A phenylalanine near the end of a helix is the landmark of this site on the target, a DUF3892 family protein. A leucine and a valine join it in a hydrophobic patch, and a more polar strand leads into the helix. The binder is a nanobody. Every structure and outcome here is computed, and none has been confirmed by experiment.

Target sequence: MSKWPDYVITAVRYDGDTIERVRVYEGDGEQLTDRQTRSRTAVMLSLFVQRDYCTAYQDGNGEWRKGADVETVDVDGTTYIRTDGNDIASDDLGELPDF

Starting nanobody: QVQLVESGGGLVQAGGSLRLSCAASGRTSSIYYTGWYRQAPGKQRELVAAIISNGNTGYGDFVKGRFTISRGNAKNTVYLQMNSLSVEDTAVYYCAALGEGDLDVDDDGDDPFKYWGQGTQVTVSS

Predicted complex (target, then binder):
Amino acid sequence: MSKWPDYVITAVRYDGDTIERVRVYEGDGEQLTDRQTRSRTAVMLSLFVQRDYCTAYQDGNGEWRKGADVETVDVDGTTYIRTDGNDIASDDLGELPDF
Amino acid sequence: QVQLVESGGGLVQAGGSLRLSCAASGRTSSIYYTGWYRQAPGKQRELVAAIISNGNTGYGDFVKGRFTISRGNAKNTVYLQMNSLSVEDTAVYYCAALGEGDLDVDDDGDDPFKYWGQGTQVTVSS
């Protein structure tokens, strides 16, 4: 198994309760490459077609460490993007820097 | 740039099958995602199935293995095979497409699909 899933989120911008935009790297086995910016809907489409996301943070040495897997939850017919799996009507990718 | 035309809709009895087709023309080499959406009267549009250029597919939970999305060989056509249809599947079905370049847009948070067909009616009678 590769260390990284298909995509890795390292920063997030919210618009109210939902993601507006994320900073994403492509997982390439042991490395993160090809930094991109993706919309909320691009992330949802990726998840829909079984491409996987996780969050990541840099440790004290500047090395990337895996955070949490990104999932979807359905609350009253609306889908939200969360790392904690809680049935709360908002997106929440945990503690990520702003950008 | 890209035009999408759906066909294959119609009236079918419950338990029956239909195959929808989405033919793309124009600058089709830029297409990365193709999806089928449906909208029934008084309901919100919902994603039925999607396929990407590498062959990965996804289906809405309500599909429950009854539908299959596929791409024609060298043709710019995407199919939705619908089996075991029920009255709840009655809707207008839309084909939609998105290019890979549209995934990296900083300002686009609302509508991922840029190209839409006119829709084809599927009516399932009991």

Numbering is sequential along each chain rather than by an antibody scheme, and all mutations are in the binder. At the start, framework Leu47 and CDR2 Ala50 rest against target Phe48. CDR2 also covers target Val49 with Ile52 and hydrogen bonds to the helix end through Asn56 and the Thr57 backbone. CDR1 Tyr33 and CDR3 Pro112 and Phe113 gather around target Leu45, while CDR3 Asp104 and Asp106 reach target Gln36 and Thr37.

For Gly58Ile with Pro112Ile, the model expects binding to fall sharply. In the parent sequence, the best design so far, Gly58 grazes target Phe48 and Val49, and Pro112 lies against target Thr41 and Leu45. The variant cannot be placed reliably. A branched side chain may not fit where glycine sits, though losing the proline could also matter. Neither mutation is kept.

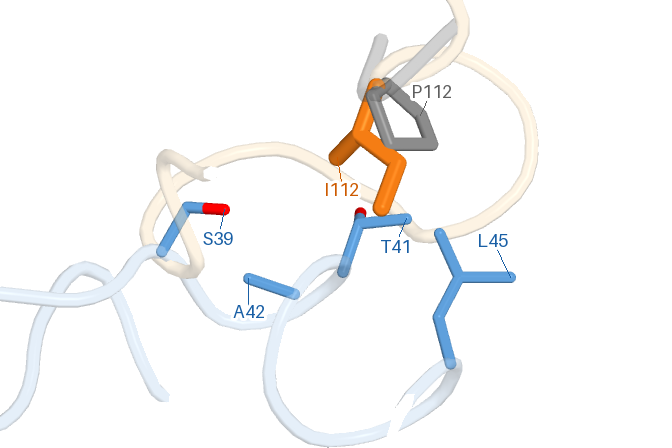
Pro112Ile laid onto the earlier pose near target Ser39, Thr41, Ala42 and Leu45, with the old side chain gray, the new one orange and target residues blue. Only one of the repeated predictions is pictured each time, with dashes for its possible hydrogen bonds; some don't hold up in repeat predictions, and the text doesn't count them.

Ile52Ser with Asp108Pro, computed against the parent sequence, comes out positive for binding. Ser52 gives up the packing on target Val49, and Pro108 loses a faint contact with target Arg21. Binder Asn56 now settles against target Val49 and Arg51, and binder Leu103 pairs its backbone with that of target Ser39. These indirect gains may outweigh the hydrogen bonds lost from binder Tyr33 to target Ser46 and from Asn56 to the target Val49 backbone. This becomes the parent sequence.

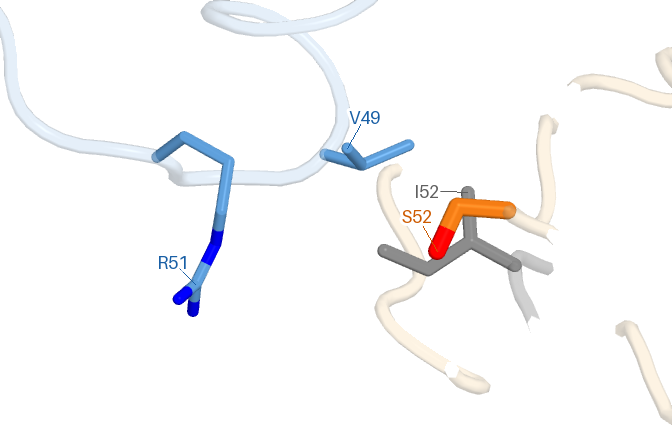
Ile52Ser beside target Val49 and Arg51.

The Gly58Asn, Asp111Glu variant shows greatly reduced predicted binding and is dropped. It has no dependable docked structure. Binder Asp111 makes no lasting contact, whereas Gly58 lies close to target Phe48, Val49 and Gln50, so crowding at 58 is the likelier cause.

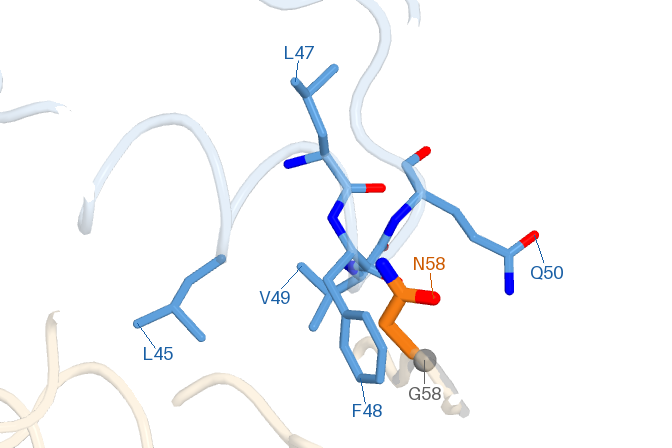
Gly58Asn laid onto the earlier pose, with target Phe48, Val49 and Gln50.

Against the target, the Tyr32Phe, Thr57Gln, Asp107His, Pro112Asn form is predicted to perform on a par with the parent sequence, which stays. Gln57 keeps the hydrogen bond to target Gln50, as suits a bond made by the binder's backbone. Asn112 still lies on target Thr41 and adds a hydrogen bond to it, while Phe32 and His107 shed only marginal contacts with target Tyr7 and Thr41.

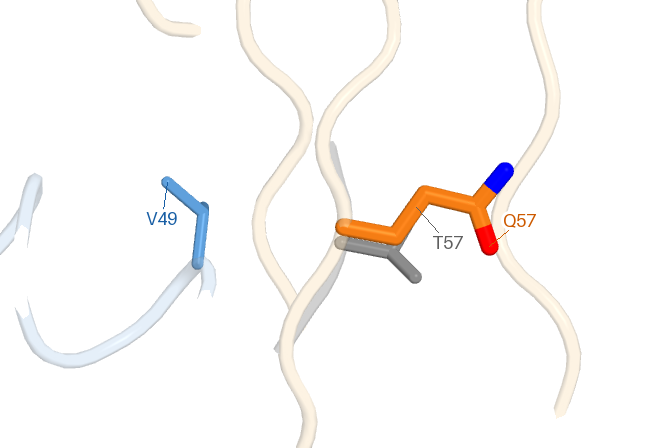
Thr57Gln beside target Val49.

For Asn56His with Gly58Tyr, the model expects binding to fall steeply, and the pair is discarded. The parent's Asn56 leans on target Val49 and Arg51 and hydrogen bonds to the latter. No trustworthy arrangement emerges for the variant, plausibly because a ring at 58 would push CDR2 off the helix.

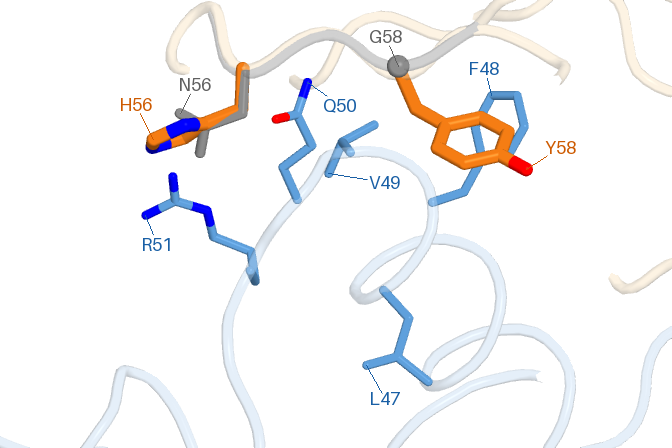
Asn56His and Gly58Tyr laid onto the earlier pose, with target Leu47 through Arg51.

Computed against the parent sequence, Tyr32Val, Thr57Leu, Tyr59Arg and Val105Thr are strongly negative for binding and are not kept. Leu57 preserves the backbone bond to target Gln50, Arg59 still only brushes target Phe48, and Val32 loses a faint contact with target Tyr7. The larger change is in CDR3, where Thr105 and Asp104 bond to the target Thr37 backbone while Leu103 loses its bonds to target Ser39. This altered pairing along the strand may be the cost.

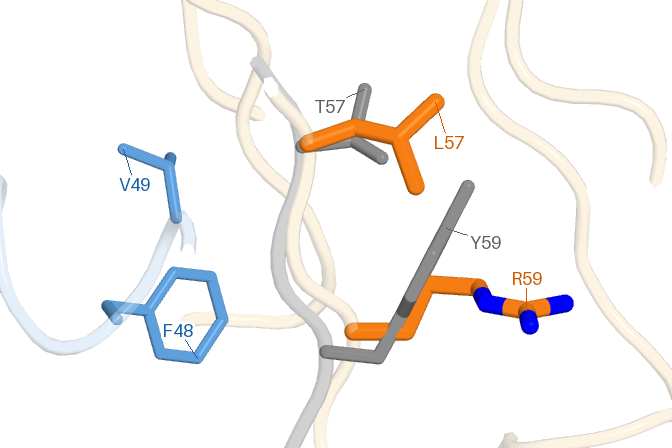
Thr57Leu and Tyr59Arg beside target Phe48 and Val49.

The Asn56Gln, Gly58Trp variant shows much weaker modelled binding and is set aside. Its placement is too uncertain to read contacts from. Glutamine retains the amide chemistry of Asn56, so suspicion falls mainly on the bulky tryptophan beside target Phe48 and Val49.

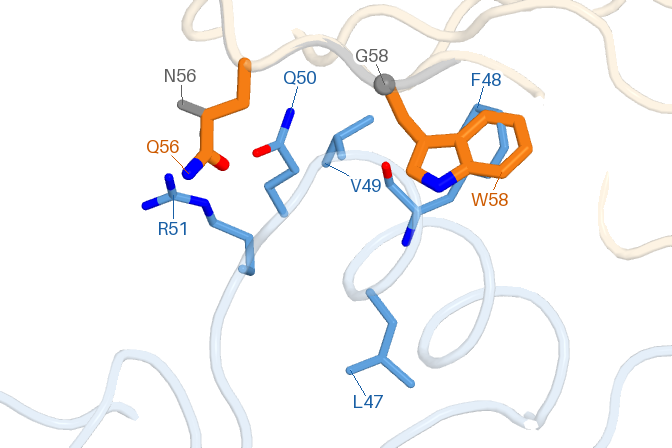
Asn56Gln and Gly58Trp laid onto the earlier pose, with target Leu47 through Arg51.

Against the target, the Asn56Ser, Leu103Phe form is predicted to perform far worse than the parent sequence, which stands. The short Ser56 touches target Val49 but no longer reaches Arg51. Phe103 lies against target Arg38 and Ala42, yet lacks leucine's backbone bonds to target Ser39. The ring's packing apparently cannot make up for polar contacts lost in both loops.

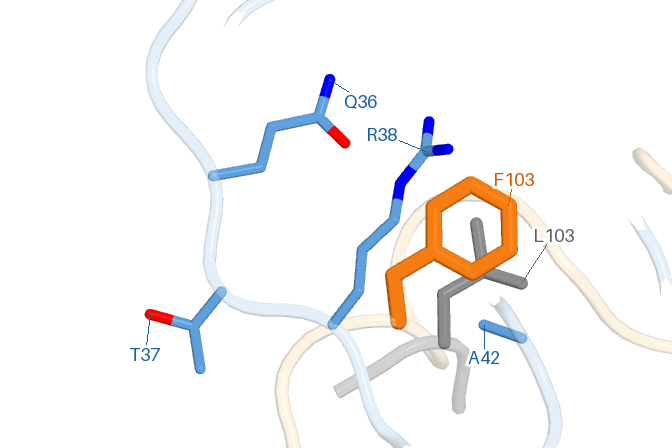
Leu103Phe among target Gln36, Thr37, Arg38 and Ala42.

For Ile31Leu, Thr34Ser, Ser52Ile and Leu103Tyr, the model expects binding to fall, so none carries forward. Binder positions 31 and 34 have no stable contact before or after. The nanobody shifts, and the restored Ile52 covers target Val49 and Arg51 while binder Asn56 stops packing on that arginine. Tyr103 bonds to the target Thr37 backbone and leaves target Ser39 and Ala42, again suggesting that a ring fits this stretch poorly.

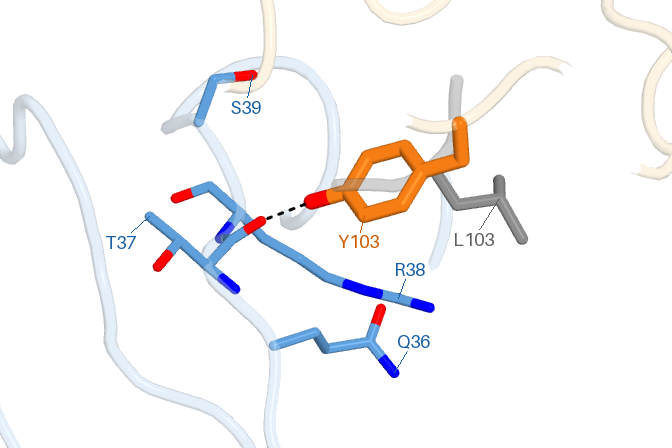
Leu103Tyr with target Gln36 through Ser39, the old binder laid onto the new pose.

Gly58Lys with Leu103Val, computed against the parent sequence, is strongly negative for binding and is rejected. Without a credible complex, the fate of the bonds from binder 103 to target Ser39 is unknown. The same uncertainty follows each earlier replacement of Gly58, which points toward the lysine.

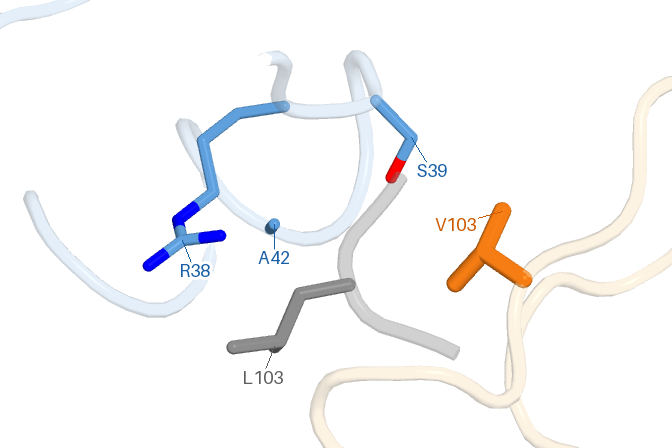
Leu103Val laid onto the earlier pose, with target Arg38, Ser39 and Ala42.

The Asn56Arg, Phe113Met variant shows improved predicted binding and becomes the parent sequence. Arg56 keeps the packing on target Val49 and Arg51, and trades the hydrogen bond to Arg51 for bonds to the target backbone at Val49 and Gln50. Helix ends often expose carbonyls that suit a long, positive donor, which may offset the like charge of target Arg51 nearby. Met113 takes over the hydrophobic contact with target Leu45 and could share the credit.

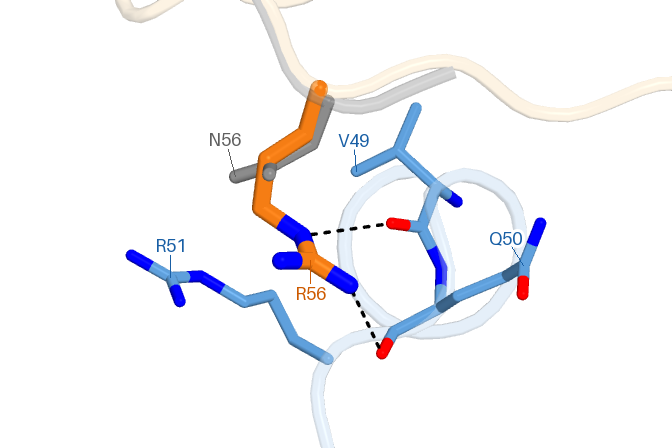
Asn56Arg beside target Val49, Gln50 and Arg51.

Against the target, the Asp104Asn, Asp106Pro form is expected to match the parent sequence, and it is not adopted. Asn104 rests on target Thr37 just as aspartate does. Pro106 exchanges hydrogen bonds to target Ser39 and Thr41 for packing against target Glu20 and Arg21, seemingly an even trade.

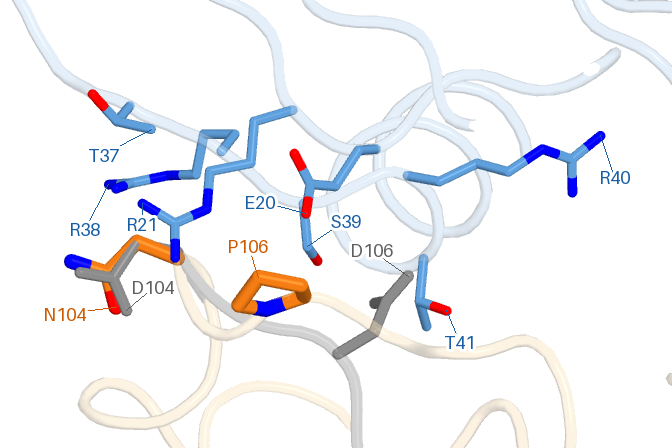
Asp106Pro and Asp104Asn with target Glu20, Arg21 and Thr37 through Thr41.

For Arg56Ala with Leu103Ile, the model expects binding to fall, leaving the parent sequence in place. Ala56 retains only the packing on target Val49, and binder Thr57 loses its bond to target Gln50. Ile103 keeps target Arg38 but loses Ala42 and the Ser39 pairing, perhaps because it branches close to the backbone. New contacts from binder Leu98 to target Ala42 and from binder Asp111 to target Thr41 do not appear to compensate.

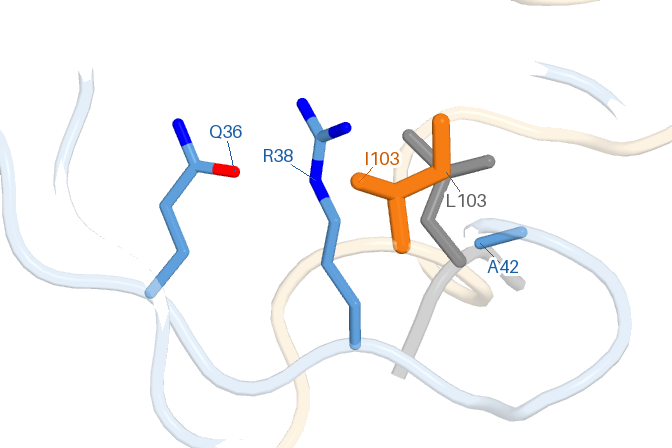
Leu103Ile near target Gln36, Arg38 and Ala42.

Computed against the parent sequence, Arg56Val with Tyr59Phe is strongly negative for binding and is dropped. Phe59 skims target Phe48 much as tyrosine does. Val56 touches target Val49, but its side chain cannot donate hydrogen bonds, making it the likelier cause. Binder Thr57 again loses its bond to target Gln50, and binder Leu103 comes off target Arg38.

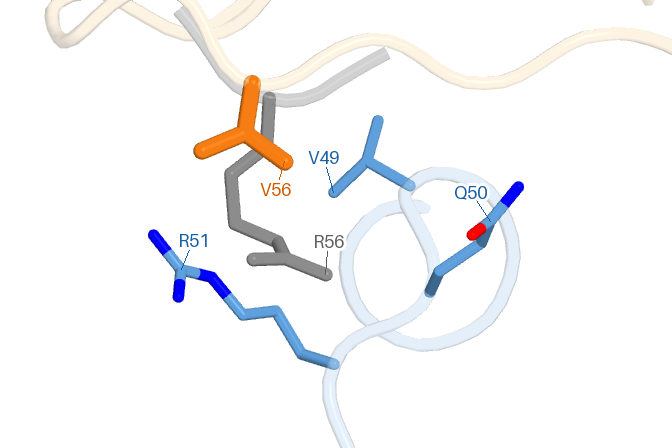
Arg56Val beside target Val49, Gln50 and Arg51.

The Asn54Gly, Tyr59Thr, Gly99Leu, Asp106Pro variant shows improved modelled binding and becomes the parent sequence. Pro106 again swaps its hydrogen bonds for packing on target Glu20 and Arg21. Gly54 loses a slight contact with target Arg51, Thr59 stays at the fringe of target Phe48, and Leu99 makes no lasting contact. Elsewhere, binder Leu47 gains target Leu45, binder Leu98 gains target Ala42, and binder Tyr33 moves from target Val49 to Ser46. Since Asp106Pro brings no gain alongside Asp104Asn, the other mutations may help by reseating the binder on the helix, though none is tested alone.

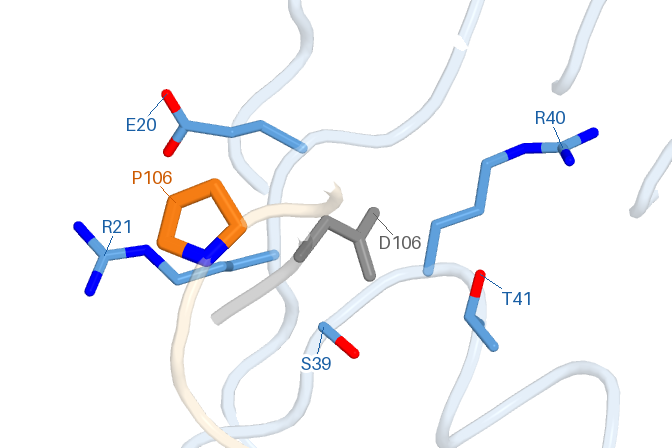
Asp106Pro with target Glu20, Arg21, Ser39, Arg40 and Thr41.

Against the target, the Ile51Leu, Asp104Leu form is predicted to perform worse than the parent sequence and is not kept. Leu51 remains at the edge of target Val49, and Leu104 still rests on target Thr37. Binder Pro106 slips off target Arg21, but the contacts otherwise leave the decline unexplained.

The best design overall carries Ile52Ser, Asn54Gly, Asn56Arg, Tyr59Thr, Gly99Leu, Asp106Pro, Asp108Pro and Phe113Met. It is predicted to bind far better than the start, with a confidently modelled interface.

Final nanobody: QVQLVESGGGLVQAGGSLRLSCAASGRTSSIYYTGWYRQAPGKQRELVAAISSGGRTGTGDFVKGRFTISRGNAKNTVYLQMNSLSVEDTAVYYCAALLEGDLDVPDPGDDPMKYWGQGTQVTVSS

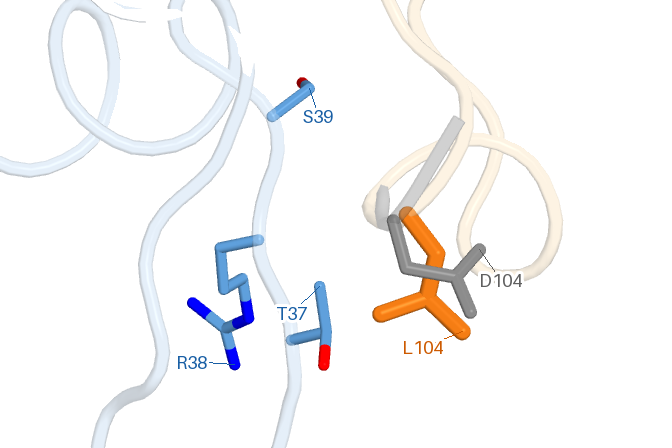
Asp104Leu beside target Thr37, Arg38 and Ser39.



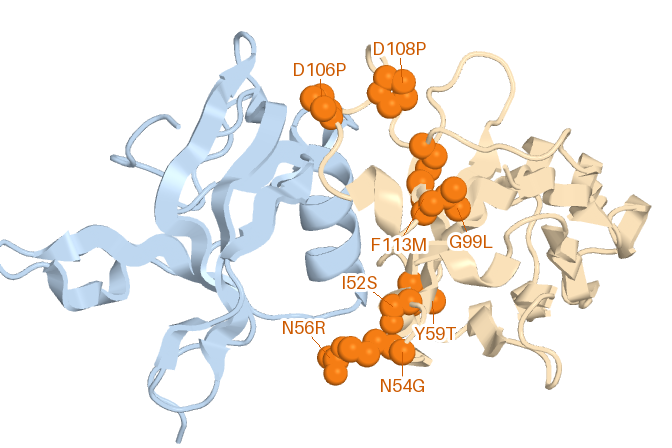
The whole final complex, with the target pale blue, the binder pale orange and side chains that differ from the start as orange spheres.

The predictions favor a binder that covers the target helix with hydrophobic side chains and makes hydrogen bonds at both of its ends. Binder Leu47 and Ala50 cover target Phe48, while binder Tyr33, Leu47, Leu98 and Met113 surround target Leu45. Where the helix finishes, the preferred arrangement is a long donor such as arginine at binder 56, a backbone bond from 57 to target Gln50, and glycine at 58. Where it begins, leucine at binder 103 pairs with target Ser39 and packs against target Arg38 and Ala42, and binder Asp107 and the Pro112 backbone bond to target Thr41. Binder 106 accepts either aspartate or proline.

The predictions disfavor every side chain tried at binder 58, short or nonpolar residues at 56, and aromatic or beta-branched residues at 103, although each is only seen alongside other mutations. They also caution against chasing an isolated hydrogen bond, since the one from binder Tyr33 to target Ser46 returns in several variants with weaker predicted binding.